The target is a ChsH2 C-terminal OB-fold domain-containing protein from Actinomycetota, and the sequence used here may be a single domain of it. The site consists mostly of β-strands and the loops around them, offering both exposed backbone and patches of nonpolar side chains.

Target sequence: MSKNRIPAADGMFTMDFENPQLIGGRSKSTGSYYFPKDLSGSDPAGGTCEDREEVFLSTVGTIWSYTTASYPPALPYQIVEPFEPFVISAVELEKENIVVCGQMMPGIDVGDINVGTKVKLALDVLYEDEENEHIVWKWDLL

The starting design is a 66-residue minibinder: SNYLQIVFFIPGRVFTLPLEDPKSEENKEILRREFEEILESFSDEELPQEEKESYLELLDKILERQ

Co-folded model of the target and the binder:
């Protein structure tokens, strides 16, 4: 049986794999963008949630910086798939003035990217359990 | 606006770090310390130390561009 696909974080992105979108907010009074939409509870500069309308953020951004993540799968409390190193990129959404960090899609390594590389939003499996595939945003080459 | 949001997905949770006046070295240092505290709040089972270091390195690189 195929597993259900569920978002790894609710309300953060749409589940359209062909045309994914990040779900943000925009203040009607200031024009400022927020991600997530309801950030006001933890945003020291924030306005009120009633002032915000839901908007979809830019789907193309620019790599500002990146790093590799690699850790051993030998921890006794992890049920590990073969762990492969992956790239995490900090991607600037210039219109929104938001940096959205995420993994690069599988198969992309540091030799494929540079600071300034344009990337597009993608969805992919972060991990699976017996019943579900847990989906997260990632960044793909344009 | 002189305000930057930096968003991380650390499995299980989304963290948005606000940075006012992004060129302020004092504000960068405050944000960095806050993020270190967030990362250290995870047990080693929840978030291995090497992964905590990778997230912090990424933040440092973001802040260096400001």
């Amino acid at each position: 049986m195929s597993k259900n696909r569920i978002p790894a974080a609710d309300g953060m992105f749409t589940m359209d794999f062909e045309n994914p979108q990040l779900i943000g907010g925009r203040s009607k009074s200031t024009g400022s963008y927020y991600f997530p939409k309801d950030l006001s509870g933890s945003d020291p500069a924030g306005g009120t949630c009633e002032d915000r309308e839901e908007v979809f953020l830019s789907t193309v951004g620019t790599i500002w910086s990146y790093t590799t993540a690699s850790y051993p799968p030998a921890l006794p409390y992890q049920i590990v798939e073969p762990f492969e190193p992956f790239v995490i990129s900090a991607v600037e959404l210039e219109k929104e003035n938001i940096v959205v960090c995420g993994q690069m899609m599988p198969g992309i390594d540091v030799g494929d990217i540079n600071v300034g590389t344009k990337v597009k939003l993608a969805l992919d499996v972060l991990y699976e359990d017996e019943e579900n595939e847990h989906i997260v945003w990632k960044w793909d080459l344009l | 606006s002189n305000y930057l949001q930096i968003v991380f997905f650390i499995p299980g949770r989304v963290f948005t770090l606000p940075l006012e006046d992004p060129k302020s070295e004092e504000n960068k240092e405050i944000l960095r310390r806050e993020f270190e505290e967030i990362l250290e709040s995870f047990s080693d089972e929840e978030l291995p130390q090497e992964e905590k270091e990778s997230y912090l390195e990424l933040l440092d690189k973001i802040l260096e561009r400001q």

The binder's first strand pairs with the backbone of target V99 and C101, its second strand lies by target F35 and L39, and its second helix runs along the target from W64 to Y71. All structures and outcomes here are computed, and none is measured in a laboratory. Each variant is made from the running best, initially the starting design, and compared with it. Residues are the binder's unless assigned to the target.

L4→R is predicted to be neutral for binding. In the first strand, L4 rests against target W64 and N97. Arginine instead makes a salt bridge to target E92, a hydrogen bond to target N97 and contact with target V99. The new polar bonds may only repay the lost packing and the cost of removing water from a charge. The replacement is not kept.

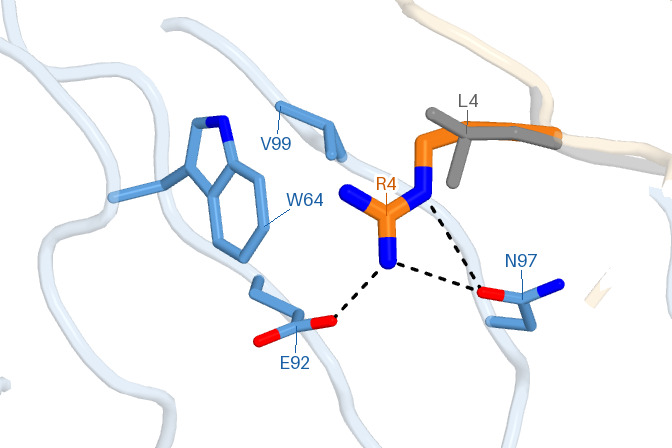
L4→R, with the old side chain in gray, the new one in orange, and target W64, E92, N97 and V99 in blue. Each close-up shows one of several predicted models, with close polar atoms joined by dashes; a bond that most other predictions lack is treated as absent in the text.

For I6→V with E57→I, the predicted verdict is an impaired binder. Valine preserves the first strand's contact with target V99, while isoleucine in the second helix cannot make the hydrogen bond from E57 to target T67 and only grazes it. That loss is a plausible cause, though the two replacements are not separated.

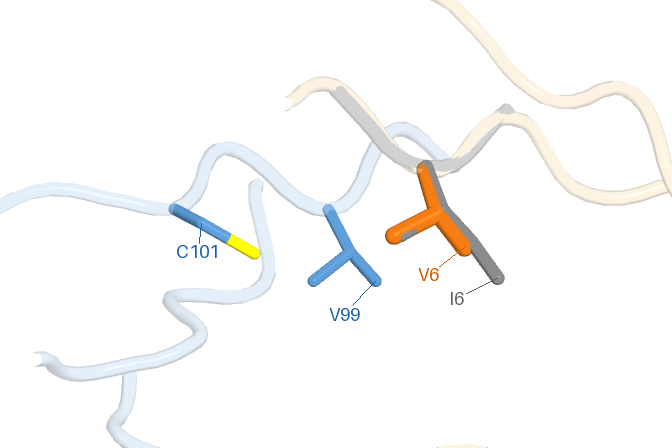
I6→V beside target V99 and C101.

With E51→I and R65→A, affinity is expected to stay put. In the second helix, position 51 trades target Y71 for target F86, and position 65 gives up its packing against target W64. Either the original contacts contribute little or the changes offset each other. The starting design remains the running best.

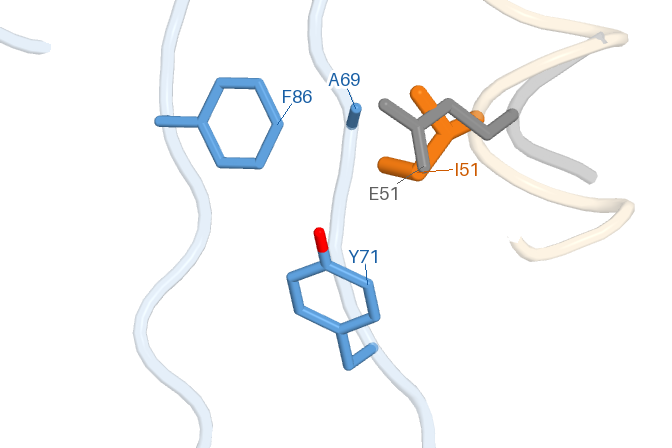
E51→I among target A69, Y71 and F86.

Modelling F8→V with E20→D suggests much poorer binding. Valine in the first strand still touches target C101, and position 20 in the second strand has no steady target contact before or after. L4 loses target W64, although the second helix gains hydrogen bonds to that residue's backbone. The contacts do not explain so large a drop; the F8 ring may fill space that valine cannot.

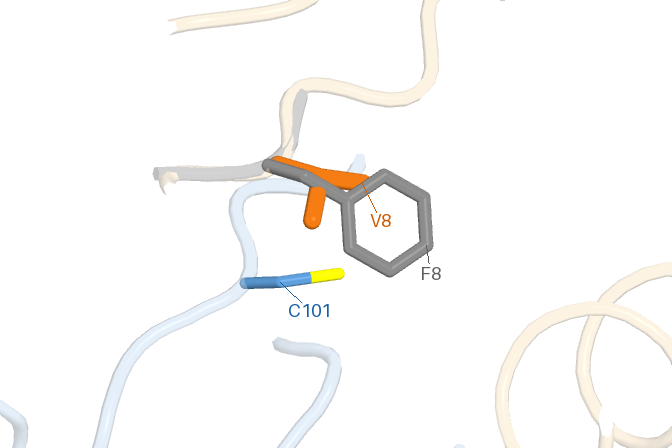
F8→V next to target C101.

The E20→R variant is predicted to bind about as well as the running best. Arginine reaches the backbone of target D43 with a hydrogen bond that glutamate lacks. A bond from a long, flexible side chain competing with water may be worth little, and the replacement is left behind.

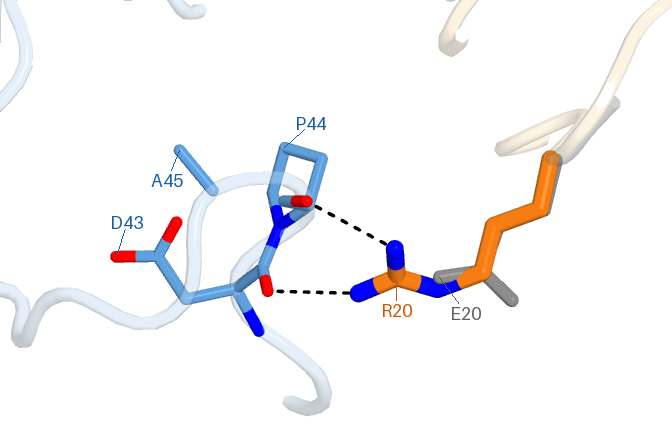
E20→R near target D43, P44 and A45.

S54→T is predicted to be favorable for binding. This second-helix position exchanges a hydrogen bond to the backbone of target T68 for packing against target A69. Along the helix, K61 and I62 gain backbone hydrogen bonds to target S65 and W64, and E51 reaches target P73, while a few packing contacts disappear, including L58 against target A90. Threonine's extra methyl group may seat the helix better. This variant becomes the running best.

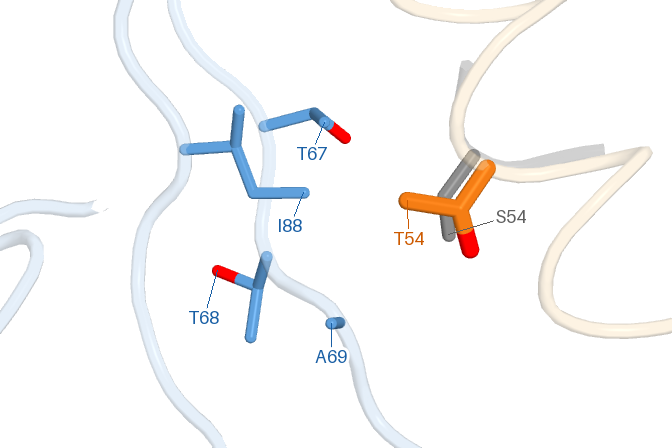
S54→T with target T67, T68, A69 and I88.

For D21→E with E36→K, the computed verdict is a weaker binder. Neither the loop position 21 nor position 36 in the first helix holds a target contact in either form. Elsewhere V7 loses target W137, while E51 and R65 gain packing. The cause is unclear, though the charge reversal could disturb interactions within the binder.

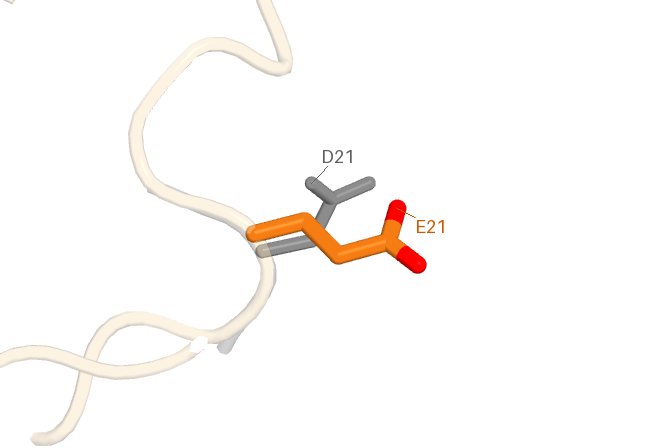
D21→E, with no target residue close enough to draw.

When E20→R is made in the design carrying T54, predicted affinity is unchanged. This time neither side chain makes a steady target contact, which fits the idea that the earlier bond to target D43 is incidental. E20 stays.

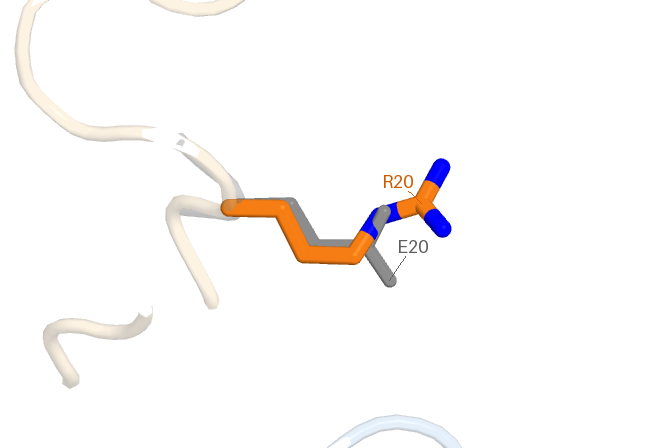
E20→R, with no target residue within drawing distance.

Modelling P48→S suggests unchanged binding. The loop proline lies against target A74, and serine lets that contact go, while Y55 picks up target I88. The proline's contact appears dispensable or easily compensated. The running best stands.

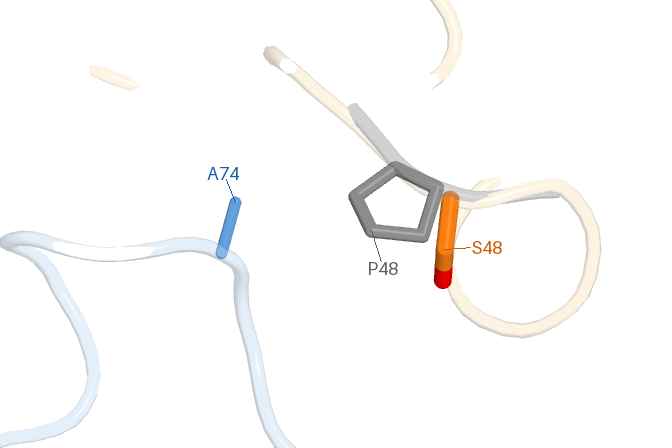
P48→S beside target A74.

The variant with E46→R and R65→E is expected to bind less avidly than the running best. Loop position 46 loses a glancing contact with target A74. Glutamate at 65 still lies against target W64 but lacks the hydrogen bond to its backbone, and K61 loses its backbone bond to target S65. The helix end may be loosened, but R65→A is tolerated in an earlier pair, so either charge reversal could matter more than the loss of arginine itself.

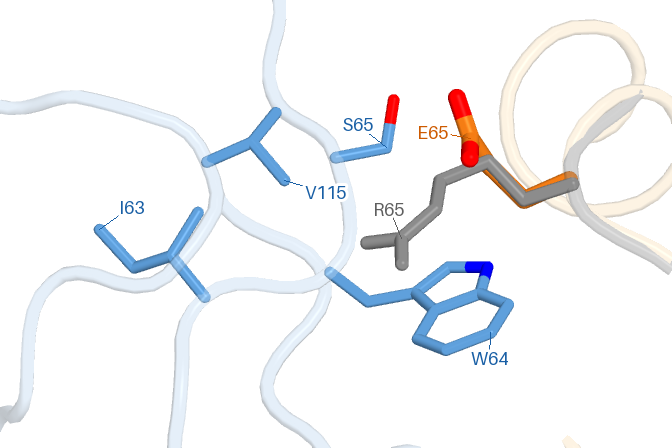
R65→E near target I63, W64, S65 and V115.

T16→I with E57→Q is predicted to be strongly unfavorable for binding. In the second strand, T16 hydrogen-bonds to the backbone of target F35. Isoleucine packs against target P36 and L39 but has no hydroxyl to keep that bond. Q57 loses the bond to target T67, and Q5 loses its bond to target Y33 and its contact with target Y34. Extra nonpolar contact seems a poor exchange for these polar links, though neither replacement can be blamed alone.

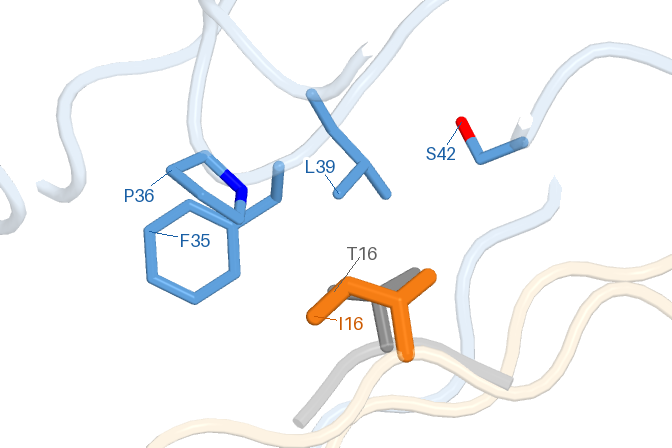
T16→I with target F35, P36, L39 and S42.

For L58→A, the predicted verdict is a severely impaired binder. L58 reaches from the second helix into a patch formed by target S65, Y66, T67, I88 and C101, whereas alanine only brushes target S65 and T67. The effect spreads to the first strand, where I6 and V7 lose target V99 and W137. This single replacement suggests that leucine's bulk anchors the helix and helps hold the strand in place.

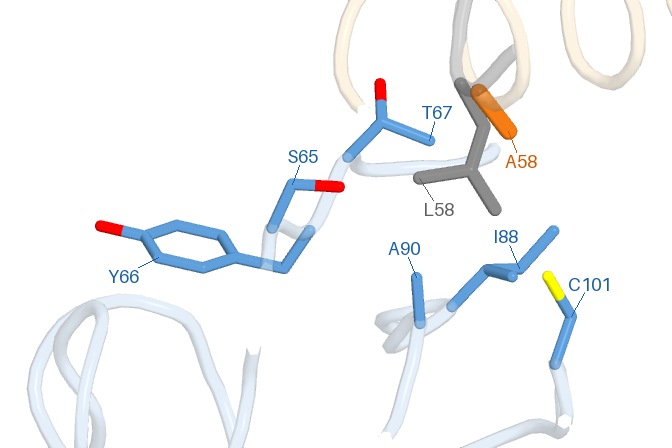
L58→A facing target S65, Y66, T67, I88, A90 and C101.

With T16→Q and K61→L, affinity is expected to decrease. Glutamine touches target P36 but gives up threonine's bond to target F35 and its contact with target L39. Leucine in the second helix loses lysine's hydrogen bonds to target S65 and Y66 and makes little contact in return. Both replacements remove bonds to the target's backbone, so either or both may be responsible.

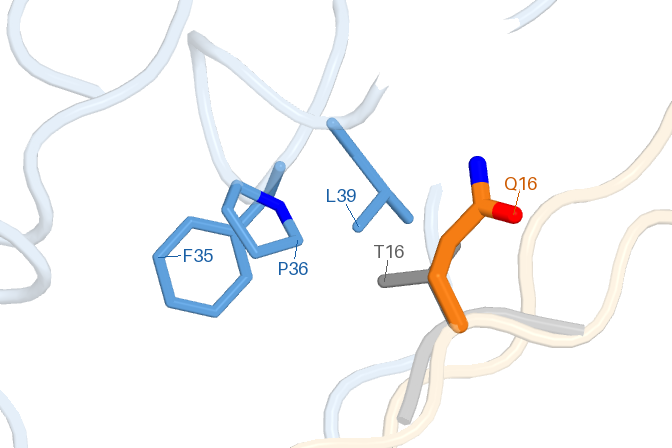
T16→Q beside target F35, P36 and L39.

Modelling P11→A with Q66→I suggests better binding. Alanine in the loop between the strands drops proline's contact with target Y77, and the terminal isoleucine only skims target W64, against which glutamine packs. The gains lie elsewhere: Y3 meets target A45, V14 meets target F35, and E51 shifts from target P73 to target Y71. The local contacts do not explain the improvement, though a more flexible turn might let the strands settle. Both replacements join T54 in the running best.

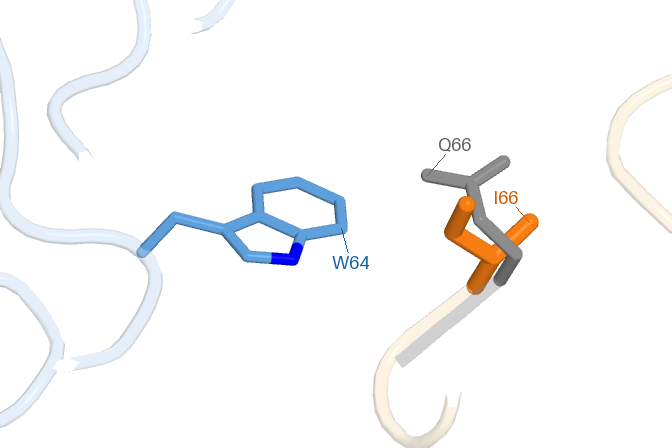
Q66→I next to target W64.

The variant with V7→I and L58→Q is predicted to bind far less avidly than the running best. It has no reliable modelled placement on the target, so its contacts cannot be read. In the running best, V7 fits against target F35 and W137 within the paired strand, and L58 fills the patch by target I88 and C101. A polar amide there could be costly, in keeping with L58→A, but the larger isoleucine may also crowd position 7.

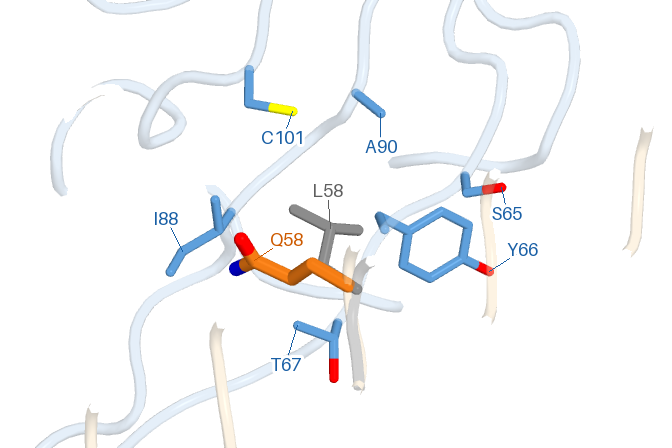
L58→Q, laid onto the earlier design's pose, with target S65, Y66, T67, I88, A90 and C101.

Q5→K with E20→D is computed to be neutral for binding. Lysine keeps most of glutamine's role in the first strand, bonding to target Y33 and V99 and packing against target Y34 and I98. It loses the bond to target F35 but reaches target L39. D20 drops a faint contact with target P44, and Y3 loses target D43 and A45. Neither replacement is kept. The tolerance of D20 here hints that F8→V drives the loss in their earlier pairing.

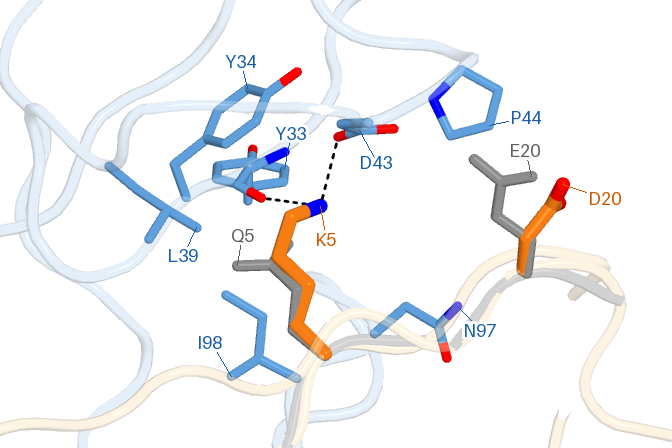
Q5→K and E20→D with target Y33, Y34, L39, D43, P44, N97 and I98.

For G12→V with E57→L, the computed verdict is a much weaker binder. The variant cannot be placed on the target with confidence. G12 sits in the turn, lightly touching target A8 and A9, where a branched side chain may clash or strain the backbone. Leucine also cannot supply the hydrogen bond from E57 to target T67, so both replacements are suspect.

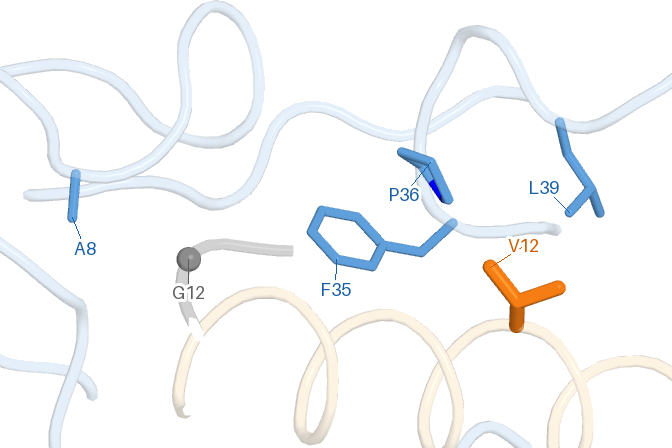
G12→V, laid onto the earlier design's pose, with target A8, F35, P36 and L39.

With I6→V and F9→Y, predicted affinity stays about level. Valine again keeps target V99. Tyrosine retains the ring's contacts with target A8, A9, L126, V136 and W137 and adds a hydrogen bond to the backbone of target A8, with no net benefit for the pair. The result points toward E57→I as the likelier problem in the earlier variant containing I6→V. Neither replacement is carried forward.

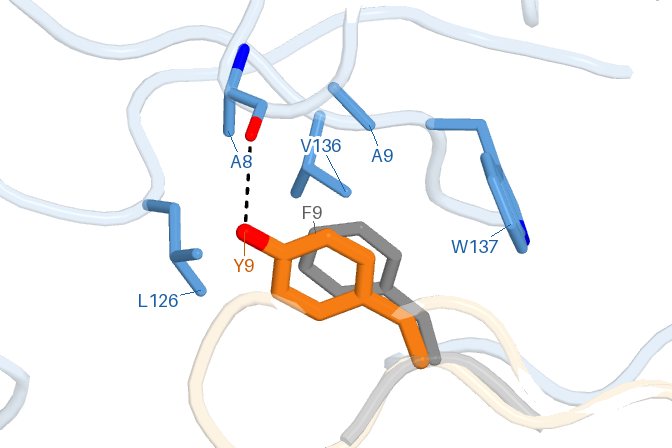
F9→Y among target A8, A9, L126, V136 and W137.

The best design overall carries S54→T, P11→A and Q66→I. It is predicted to bind far better than the start, and its interface is modelled with confidence.

Final sequence: SNYLQIVFFIAGRVFTLPLEDPKSEENKEILRREFEEILESFSDEELPQEEKETYLELLDKILERI

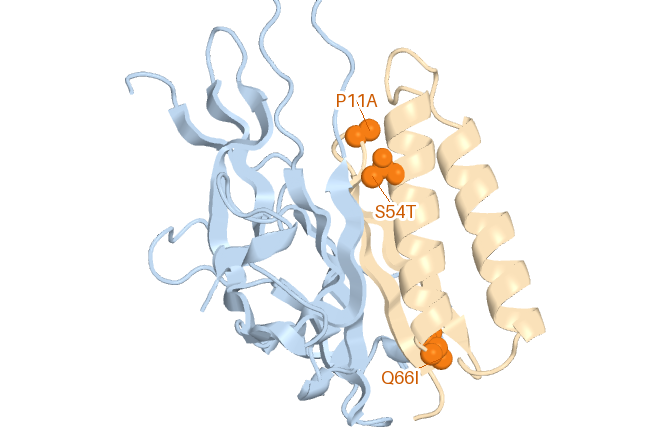
The whole final complex, with the target in pale blue, the binder in pale orange and the side chains that differ from the start as orange spheres.

The predictions favor a binder that pairs a strand with target V99 and C101 and lays a helix along target W64 to Y71. The clearest side-chain preferences are on that helix: a bulky nonpolar leucine at 58, facing target I88 and C101, and threonine over serine at 54. On the first strand they favor keeping V7 and F8, an aromatic ring at 9 and a long polar side chain at 5, while isoleucine or valine serves at 6. They also favor the hydrogen bonds from T16, E57 and K61 to target F35, T67 and Y66 respectively, glycine at 12, and A11 together with I66. Apart from positions 54 and 58, these preferences rest on paired replacements.

The changes to avoid are those that accompany predicted losses: a small or polar residue at 58, a smaller one at 8, bulk at 12, removal of the hydrogen bonds at 16, 57 and 61, and the pairs that reverse charge at 36 or at 46 and 65. Added polar contacts from positions 4, 9 and 20 bring no predicted gain in the variants tried.